Tuning a nanobody against a bacterial YdhG-like protein

The starting design was a 119-residue nanobody, modelled with all three of its CDR loops against a bacterial YdhG-like domain-containing protein. All structures here, and all effects on binding, were predicted by computation and not measured. Residues are numbered sequentially along each chain, with no antibody numbering scheme.

The target sequence: MSETNQCESLEAYFNAQPEKTKQALLKLKECNLEVIPNTTELFNYNIPAYTLVEEGKREQQIMIAGYENHVGFYPNSTTIEKFKTELNGNKTGKGTVQFPLDKPLPKELIIKMIKFRLELLNTTKT

The starting nanobody: QVKLQESGGGLVQPGGSLRLSCASSVPVSSLIRIGWYRQAPGKQRELVAGIGGGGATNYADSVKGRFTISRDDAKNTVFLQMNSLTTEDTAVYYCNADIFGDGDLQSYWGQGTQVTVSS

The predicted pose of the binder on its target:
Amino acid sequence: MSETNQCESLEAYFNAQPEKTKQALLKLKECNLEVIPNTTELFNYNIPAYTLVEEGKREQQIMIAGYENHVGFYPNSTTIEKFKTELNGNKTGKGTVQFPLDKPLPKELIIKMIKFRLELLNTTKT
Amino acid sequence: QVKLQESGGGLVQPGGSLRLSCASSVPVSSLIRIGWYRQAPGKQRELVAGIGGGGATNYADSVKGRFTISRDDAKNTVFLQMNSLTTEDTAVYYCNADIFGDGDLQSYWGQGTQVTVSS
């Protein structure tokens, strides 16, 4: 998929969301952009993805998705396990957490999770 | 595991309409997306239409304005209304769904249903 096609697909994806979902997804996108230096926004697997390292493959990406009543955040299974206590009020699965649209996004927690994911990759590469 | 069952294919004249159905073994609202791909003989499989868990839709340029994807959450079913059909729409249509499960993205496919547009 060319850069132009990915850009158009991403714009279409966000614009097609219900308004509350779109607003929450954009905030979640901002958290990734704030934390991950030089991240690339991709439209992989029909959802937005953010590379954790240059040219990062799927396992080196964070994904987000829109649903009718929540947004999905997919930082990986190790990150979900690390923050299990802090995520106790949220629906989680292996590598997944849901943030309901009727509550504010926990920006500070999300940023901590993204930072942890980055640190994990840097430690593994060292 | 997600099981997908297509129905509604058949033979139709140019200018006619068909409605495809895809029944999902899990709630459609729990899927990242569910939709339709098609493959004509000798051609690559291509996206036709998709609908996300939040209701966001996307369409191939070749079908915009003619095809409409929709979902019925109570029946765990997705529909593709195909209007103004041409012979170029002749293909096997596959239901496809993506879900984040067991720590990773997973993709599931139905068996396909034949759509033939012929005078």
């Amino acid at each position: 998929m060319s850069e132009t096609n990915q850009c158009e697909s991403l714009e279409a994806y966000f614009n097609a969301q219900p308004e509350k979902t779109k607003q929450a997804l954009l905030k979640l996108k901002e958290c990734n952009l704030e934390v991950i230096p030089n991240t690339t926004e991709l439209f992989n697997y029909n959802i937005p993805a953010y590379t954790l390292v240059e040219e990062g493959k799927r396992e080196q990406q964070i994904m987000i998705a829109g649903y009718e009543n929540h947004v999905g955040f997919y930082p990986n299974s190790t990150t979900i396990e690390k923050f299990k206590t802090e995520l106790n009020g949220n629906k989680t699965g292996k590598g997944t957490v849901q943030f309901p649209l009727d509550k504010p996004l926990p920006k500070e927690l999300i940023i901590k999770m993204i930072k942890f994911r980055l640190e994990l990759l840097n430690t593994t590469k060292t | 595991q997600v099981k997908l069952q297509e129905s509604g294919g058949g033979l139709v004249q140019p200018g006619g309409s068909l409605r495809l159905s895809c029944a999902s073994s899990v709630p459609v609202s729990s899927l990242i997306r569910i939709g339709w791909y098609r493959q004509a003989p000798g051609k690559q499989r291509e996206l036709v239409a998709g609908i996300g868990g939040g209701g966001a839709t996307n369409y191939a340029d070749s079908v915009k304005g003619r095809f409409t994807i929709s979902r019925d959450d109570a029946k765990n079913t997705v529909f593709l209304q195909m209007n103004s059909l041409t012979t170029e729409d002749t293909a096997v249509y596959y239901c496809n769904a993506d879900i984040f499960g067991d720590g990773d993205l997973q993709s599931y496919w139905g068996q396909g249903t034949q759509v033939t547009v012929s005078s």

In CDR1, the binder's Ile32 rested against the target's Ile47, and Arg33 against Asn46. In CDR2, Gly53 made a backbone hydrogen bond with the target's Glu68, while Ala56 lay against Ala16 and Gln17. The framework also reached Glu68, with Arg71 forming a salt bridge and Asp73 placing a like charge nearby.

In CDR3, Asp98 hydrogen-bonded to the target's Asn46, and Phe100 sat against Tyr74, Gly95 and Thr96. Further along that loop, Gly103 paired its backbone with that of the target's Lys94, Asp104 formed a salt bridge with Arg58, and Leu105 leaned on Tyr45 and Met63. Each round made substitutions in the running best and was compared with it.

Round 1 made G54S in CDR2, which was predicted to strengthen binding greatly. Gly54 had only grazed the target's Pro18, Gly66, Tyr67 and Glu68. Ser54 hydrogen-bonded to Gln17, settled against Pro18 and Tyr67, and made a backbone hydrogen bond with Gly66. Over in CDR3, Ser107 also came into contact with the target's Tyr45. Serine probably suited this spot because it adds a hydrogen-bonding group with very little bulk, and it may also have steadied the glycine-rich loop. This variant became the running best.

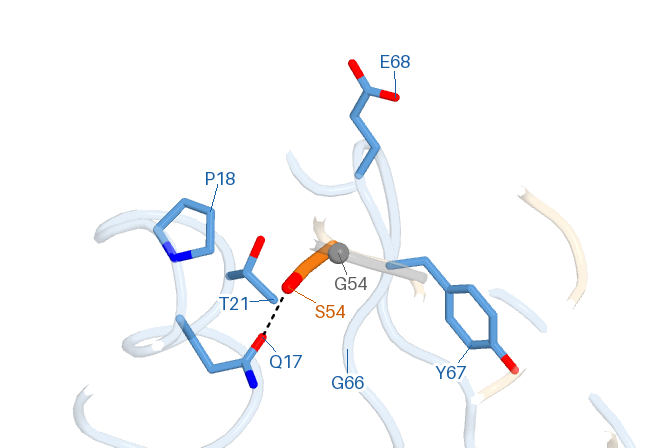
G54S near the target's Gln17, Pro18, Gly66 and Tyr67, with the old residue in gray, the new one in orange and the target's residues in blue. Throughout, dashed lines are the polar contacts of just the one model drawn; the text goes by what most predictions agree on, which may be fewer bonds.

Round 2 combined G55R in CDR2 with L105P in CDR3, and predicted affinity increased. Gly55 had made no lasting contact, whereas Arg55 formed a salt bridge with the target's Glu68. Pro105 kept the leucine's contacts, which by then were Tyr45, Arg58 and Met63, while the binder's Phe100 lost touch with Gly95. An extra positive charge makes sense beside an acidic residue, and proline can stiffen a loop while still offering a nonpolar surface. Since the substitutions arrived together, neither could be given the credit alone. Both were carried forward.

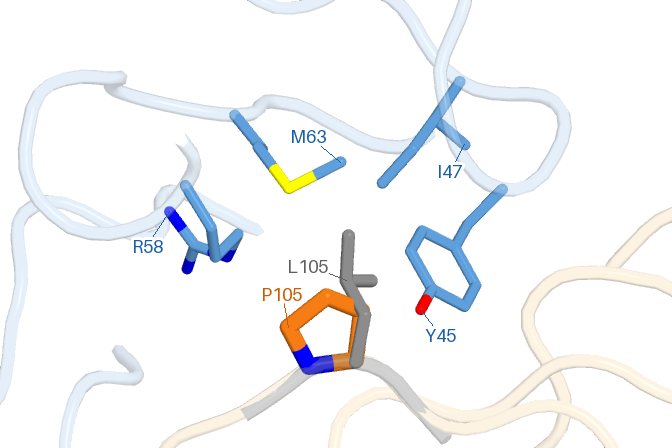
L105P among the target's Tyr45, Ile47, Arg58 and Met63.

Round 3 tried D98N/Q106Y in CDR3 and left predicted binding about the same. Like the aspartate before it, Asn98 lay against the target's Tyr45 and hydrogen-bonded to Asn46, which suggests that this contact did not need a negative charge. Position 106 only brushed Tyr45, whether as glutamine or tyrosine. The running best stayed as it was.

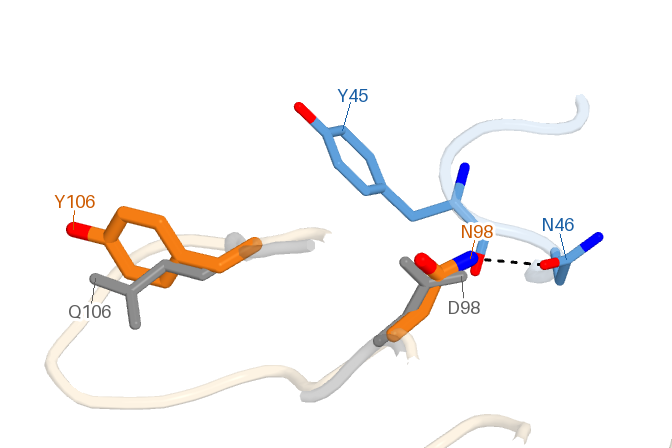
D98N/Q106Y with the target's Tyr45 and Asn46.

Round 4 paired I32P in CDR1 with S54D in CDR2, giving a far poorer predicted binder. The variant could not be placed on the target with confidence, so there were no new contacts to interpret. It had replaced both the isoleucine that met the target's Ile47 and the serine that bonded to Gln17. Proline might have distorted CDR1, and aspartate might have been unwelcome so near the target's Glu68, but either or both could have been responsible. The pair was discarded.

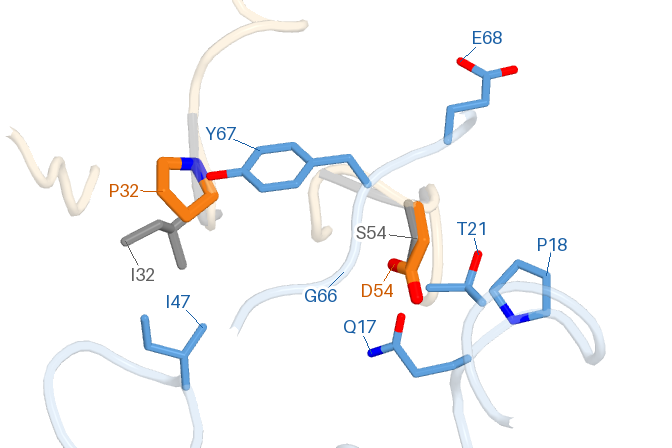
I32P/S54D laid onto the earlier design's pose, with the target's Gln17, Pro18, Ile47, Tyr67 and Glu68.

Round 5 tested Q106Y alone, and predicted affinity hardly moved. The tyrosine again only skimmed the target's Tyr45, as the glutamine had. An aromatic ring apparently had little to offer from this peripheral position, and Gln106 stayed.

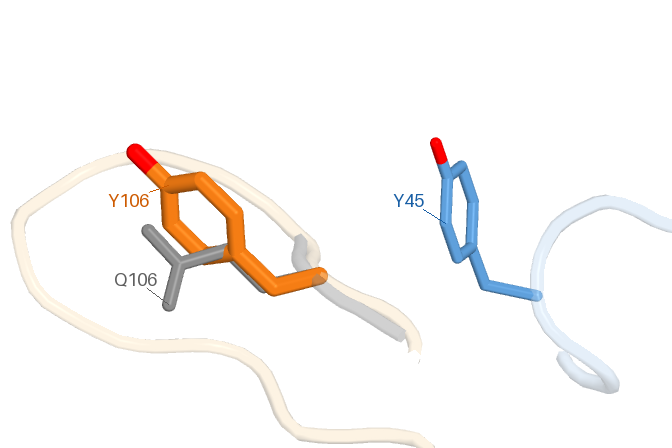
Q106Y beside the target's Tyr45.

In round 6, R55S/T57A in CDR2 was predicted to weaken binding. Ser55 came only faintly into contact with the target's Glu68, so the salt bridge was gone. Ala57 gave up the threonine's slight contact with Ala16, and the binder's Ser54 lost its backbone hydrogen bond with Gly66. The missing salt bridge is a plausible cause and would fit round 2, although neither round changed position 55 by itself. Arg55 and Thr57 were retained.

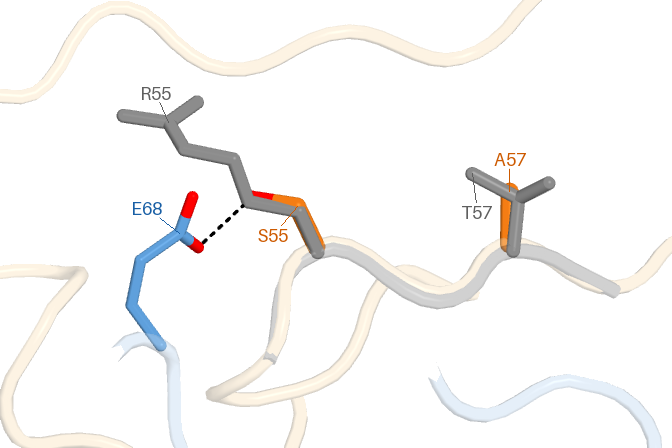
R55S/T57A with the target's Glu68.

Round 7 introduced S29N in CDR1, with no real change in predicted binding. Serine and asparagine both sat at the fringe of the interface, scarcely reaching the target's Tyr67. Exchanging one small polar side chain for another there seemed to matter little, and the substitution was not kept.

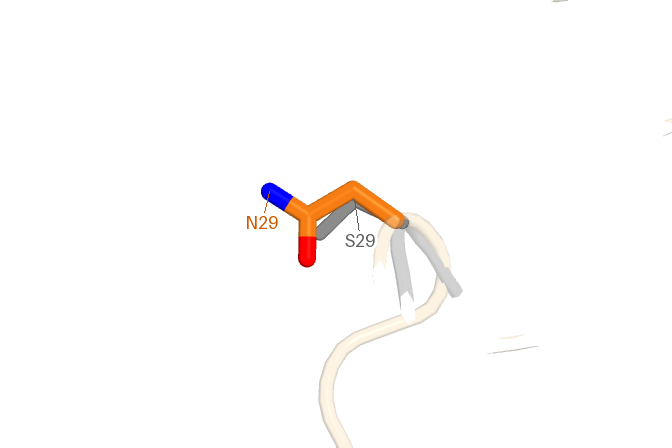
S29N, with no target residue close enough to be drawn.

Round 8 made F100I/P105R in CDR3, and the variant was predicted to bind worse. Ile100 still met the target's Tyr74 and Thr96 and added Met63. Arg105 kept Tyr45 and hydrogen-bonded to the backbone of Asn44, but lost the proline's contacts with Arg58 and Met63. The binder's Asp98 and Ser107 both came away from Tyr45. A long, positive side chain may have been a poor match for a partly nonpolar patch bordered by the target's Arg58, though the loss of the phenylalanine ring could also have contributed. Neither substitution went forward.

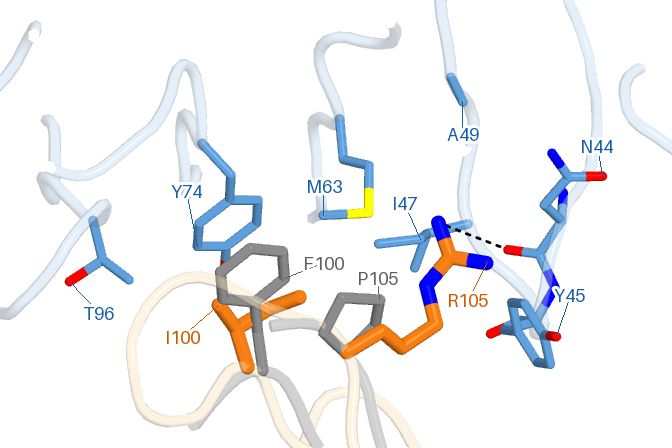
F100I/P105R among the target's Asn44, Tyr45, Met63, Tyr74 and Thr96.

With S54H in round 9, predicted affinity decreased. His54 lay against the target's Ala16 and Gln17, without the serine's hydrogen bonds to Gln17 and Gly66 or its contacts with Pro18 and Tyr67. The binder's Ala56 lost Gln17, while Ile32 picked up Asn46. The histidine ring was probably too large to sit where serine had, so being able to hydrogen-bond was not enough. Ser54 remained.

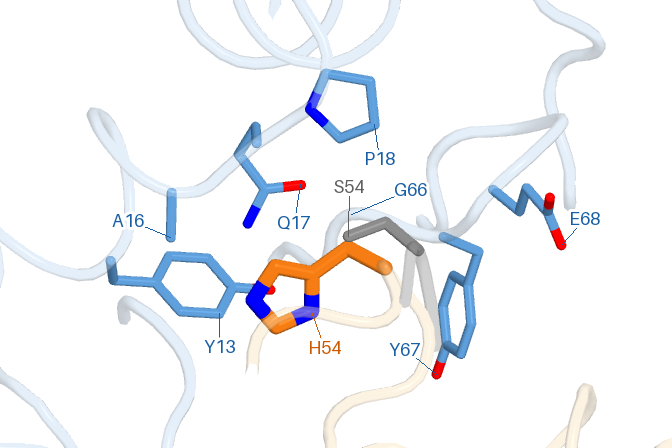
S54H near the target's Ala16, Gln17, Pro18, Gly66 and Tyr67.

Round 10 tried S107V in CDR3, which was predicted to bind about as well as the running best. Valine rested against the target's Tyr45 just as serine had. Making this contact more hydrophobic brought no evident benefit, and serine was kept.

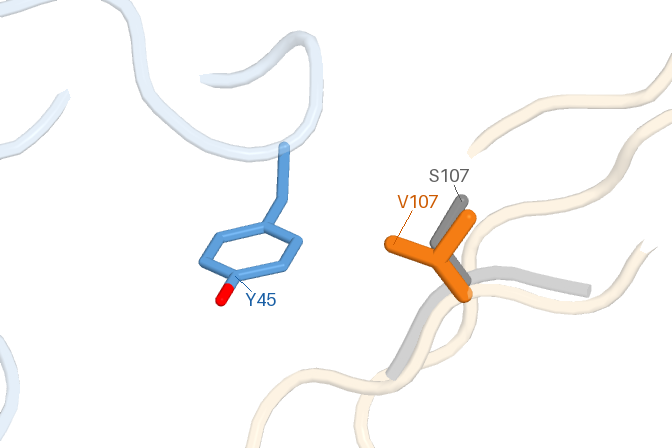
S107V beside the target's Tyr45.

In round 11, G103Y in CDR3 left predicted affinity essentially level. The glycine's backbone-to-backbone bond with the target's Lys94 gave way to a different hydrogen bond with that residue, and Tyr103 lay against both Ser77 and Lys94. The binder's Asp102 also gained contact with Lys94 and a backbone hydrogen bond with Gly95. The richer set of contacts may simply have offset the cost of rearranging the loop. The running best kept Gly103.

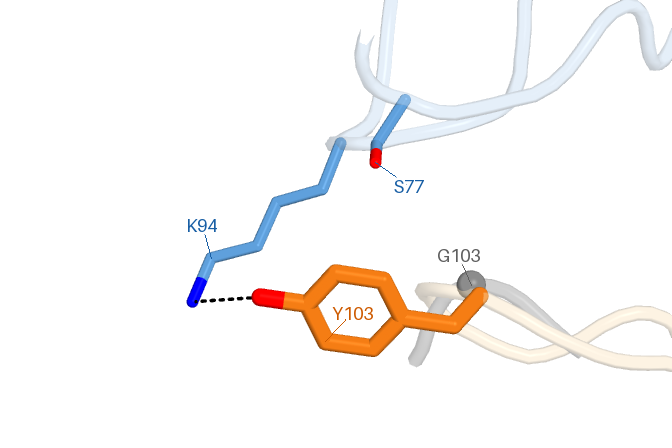
G103Y with the target's Ser77 and Lys94.

Round 12 combined S54G in CDR2 with D98Y in CDR3 and was predicted to weaken binding sharply. Gly54 kept the backbone bond with the target's Gly66 but lost the hydrogen bond to Gln17 and the contacts with Pro18 and Tyr67. Tyr98 still touched Tyr45 but no longer bonded to Asn46. The binder's Ala56 also parted from Gln17, and Ser107 from Tyr45. Undoing the large gain of round 1 could explain much of the drop, so the cost of Tyr98 itself remained unknown. The variant was set aside.

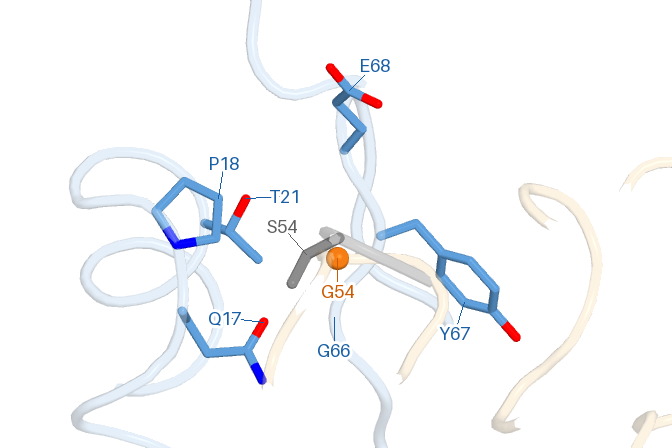
S54G near the target's Gln17, Pro18, Gly66 and Tyr67.

Round 13 made S29F/L31Q in CDR1, producing a poorer predicted binder. Both positions only grazed the target's Tyr67, before and after, so their own contacts did not explain the result. The one contact lost was over in CDR3, the backbone bond between Gly103 and the target's Lys94. A change in the shape of CDR1 is possible but unproven, and neither substitution was adopted.

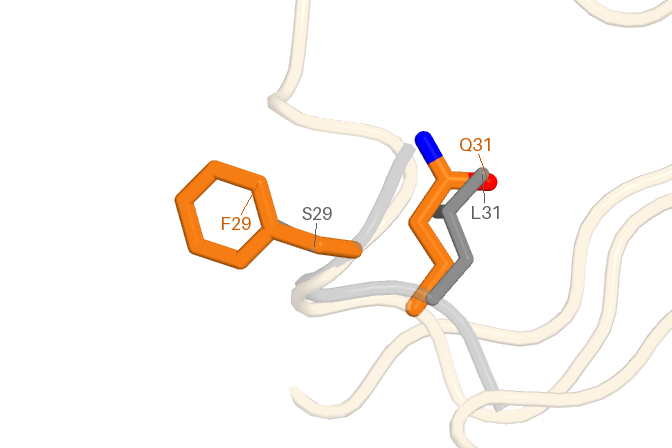
S29F/L31Q, with no target residue close enough to be drawn.

In round 14, F100L in CDR3 was predicted to weaken binding. Leu100 kept the target's Tyr74 and reached Ile47 and Met63, but lost Thr96. The binder's Asp102 gained contact with Lys94, while Gly103 lost its backbone bond there and Ser107 left Tyr45. This substitution isolated position 100 and agreed with the isoleucine variant of round 8. The flat aromatic ring probably fitted against Tyr74 and Thr96 better than a branched aliphatic side chain could. Phe100 stayed.

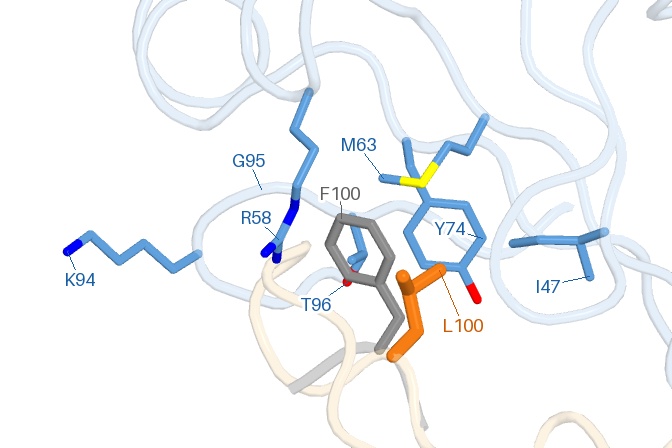
F100L among the target's Ile47, Met63, Tyr74, Lys94 and Thr96.

Round 15 tried S107D, and predicted binding was much the same. Aspartate lay against the target's Tyr45 as serine and valine had, suggesting that this contact was fairly indifferent to polarity and charge. The running best was unchanged.

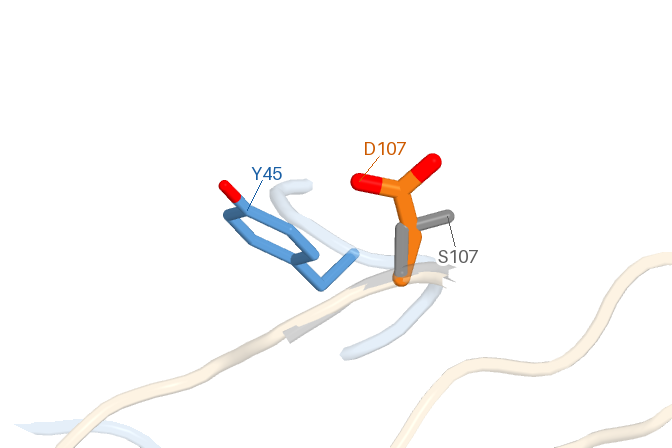
S107D beside the target's Tyr45.

The best design overall was the one from round 2, carrying G54S/G55R/L105P. It was predicted to bind far better than the starting nanobody, and its interface was modelled with confidence.

Its sequence: QVKLQESGGGLVQPGGSLRLSCASSVPVSSLIRIGWYRQAPGKQRELVAGIGGSRATNYADSVKGRFTISRDDAKNTVFLQMNSLTTEDTAVYYCNADIFGDGDPQSYWGQGTQVTVSS

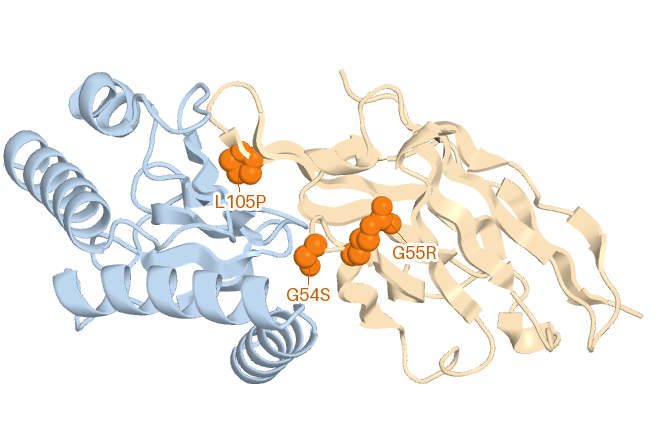
The whole final complex, with the target in pale blue, the binder in pale orange and the side chains that differ from the start as orange spheres.

For this target, the predictions most clearly favor a small, neutral hydrogen-bonding side chain at binder position 54, where serine met the target's Gln17, Pro18 and Tyr67, and an aromatic ring at 100, against Tyr74 and Thr96. With less certainty, because these positions only changed in pairs, they favor arginine at 55 facing Glu68, a compact nonpolar residue such as proline at 105 against Tyr45, Arg58 and Met63, and aspartate or asparagine at 98 to bond with Asn46. The modelled interface also rested on the binder's Ile32 against Ile47 and on salt bridges from Arg71 to Glu68 and from Asp104 to Arg58, none of which was tested alone.

The predictions argue against glycine or histidine at 54, leucine at 100, and the combinations I32P/S54D, R55S/T57A, F100I/P105R, S54G/D98Y and S29F/L31Q. Asparagine at 29, tyrosine at 103 or 106, and valine or aspartate at 107 were tolerated but brought no predicted gain.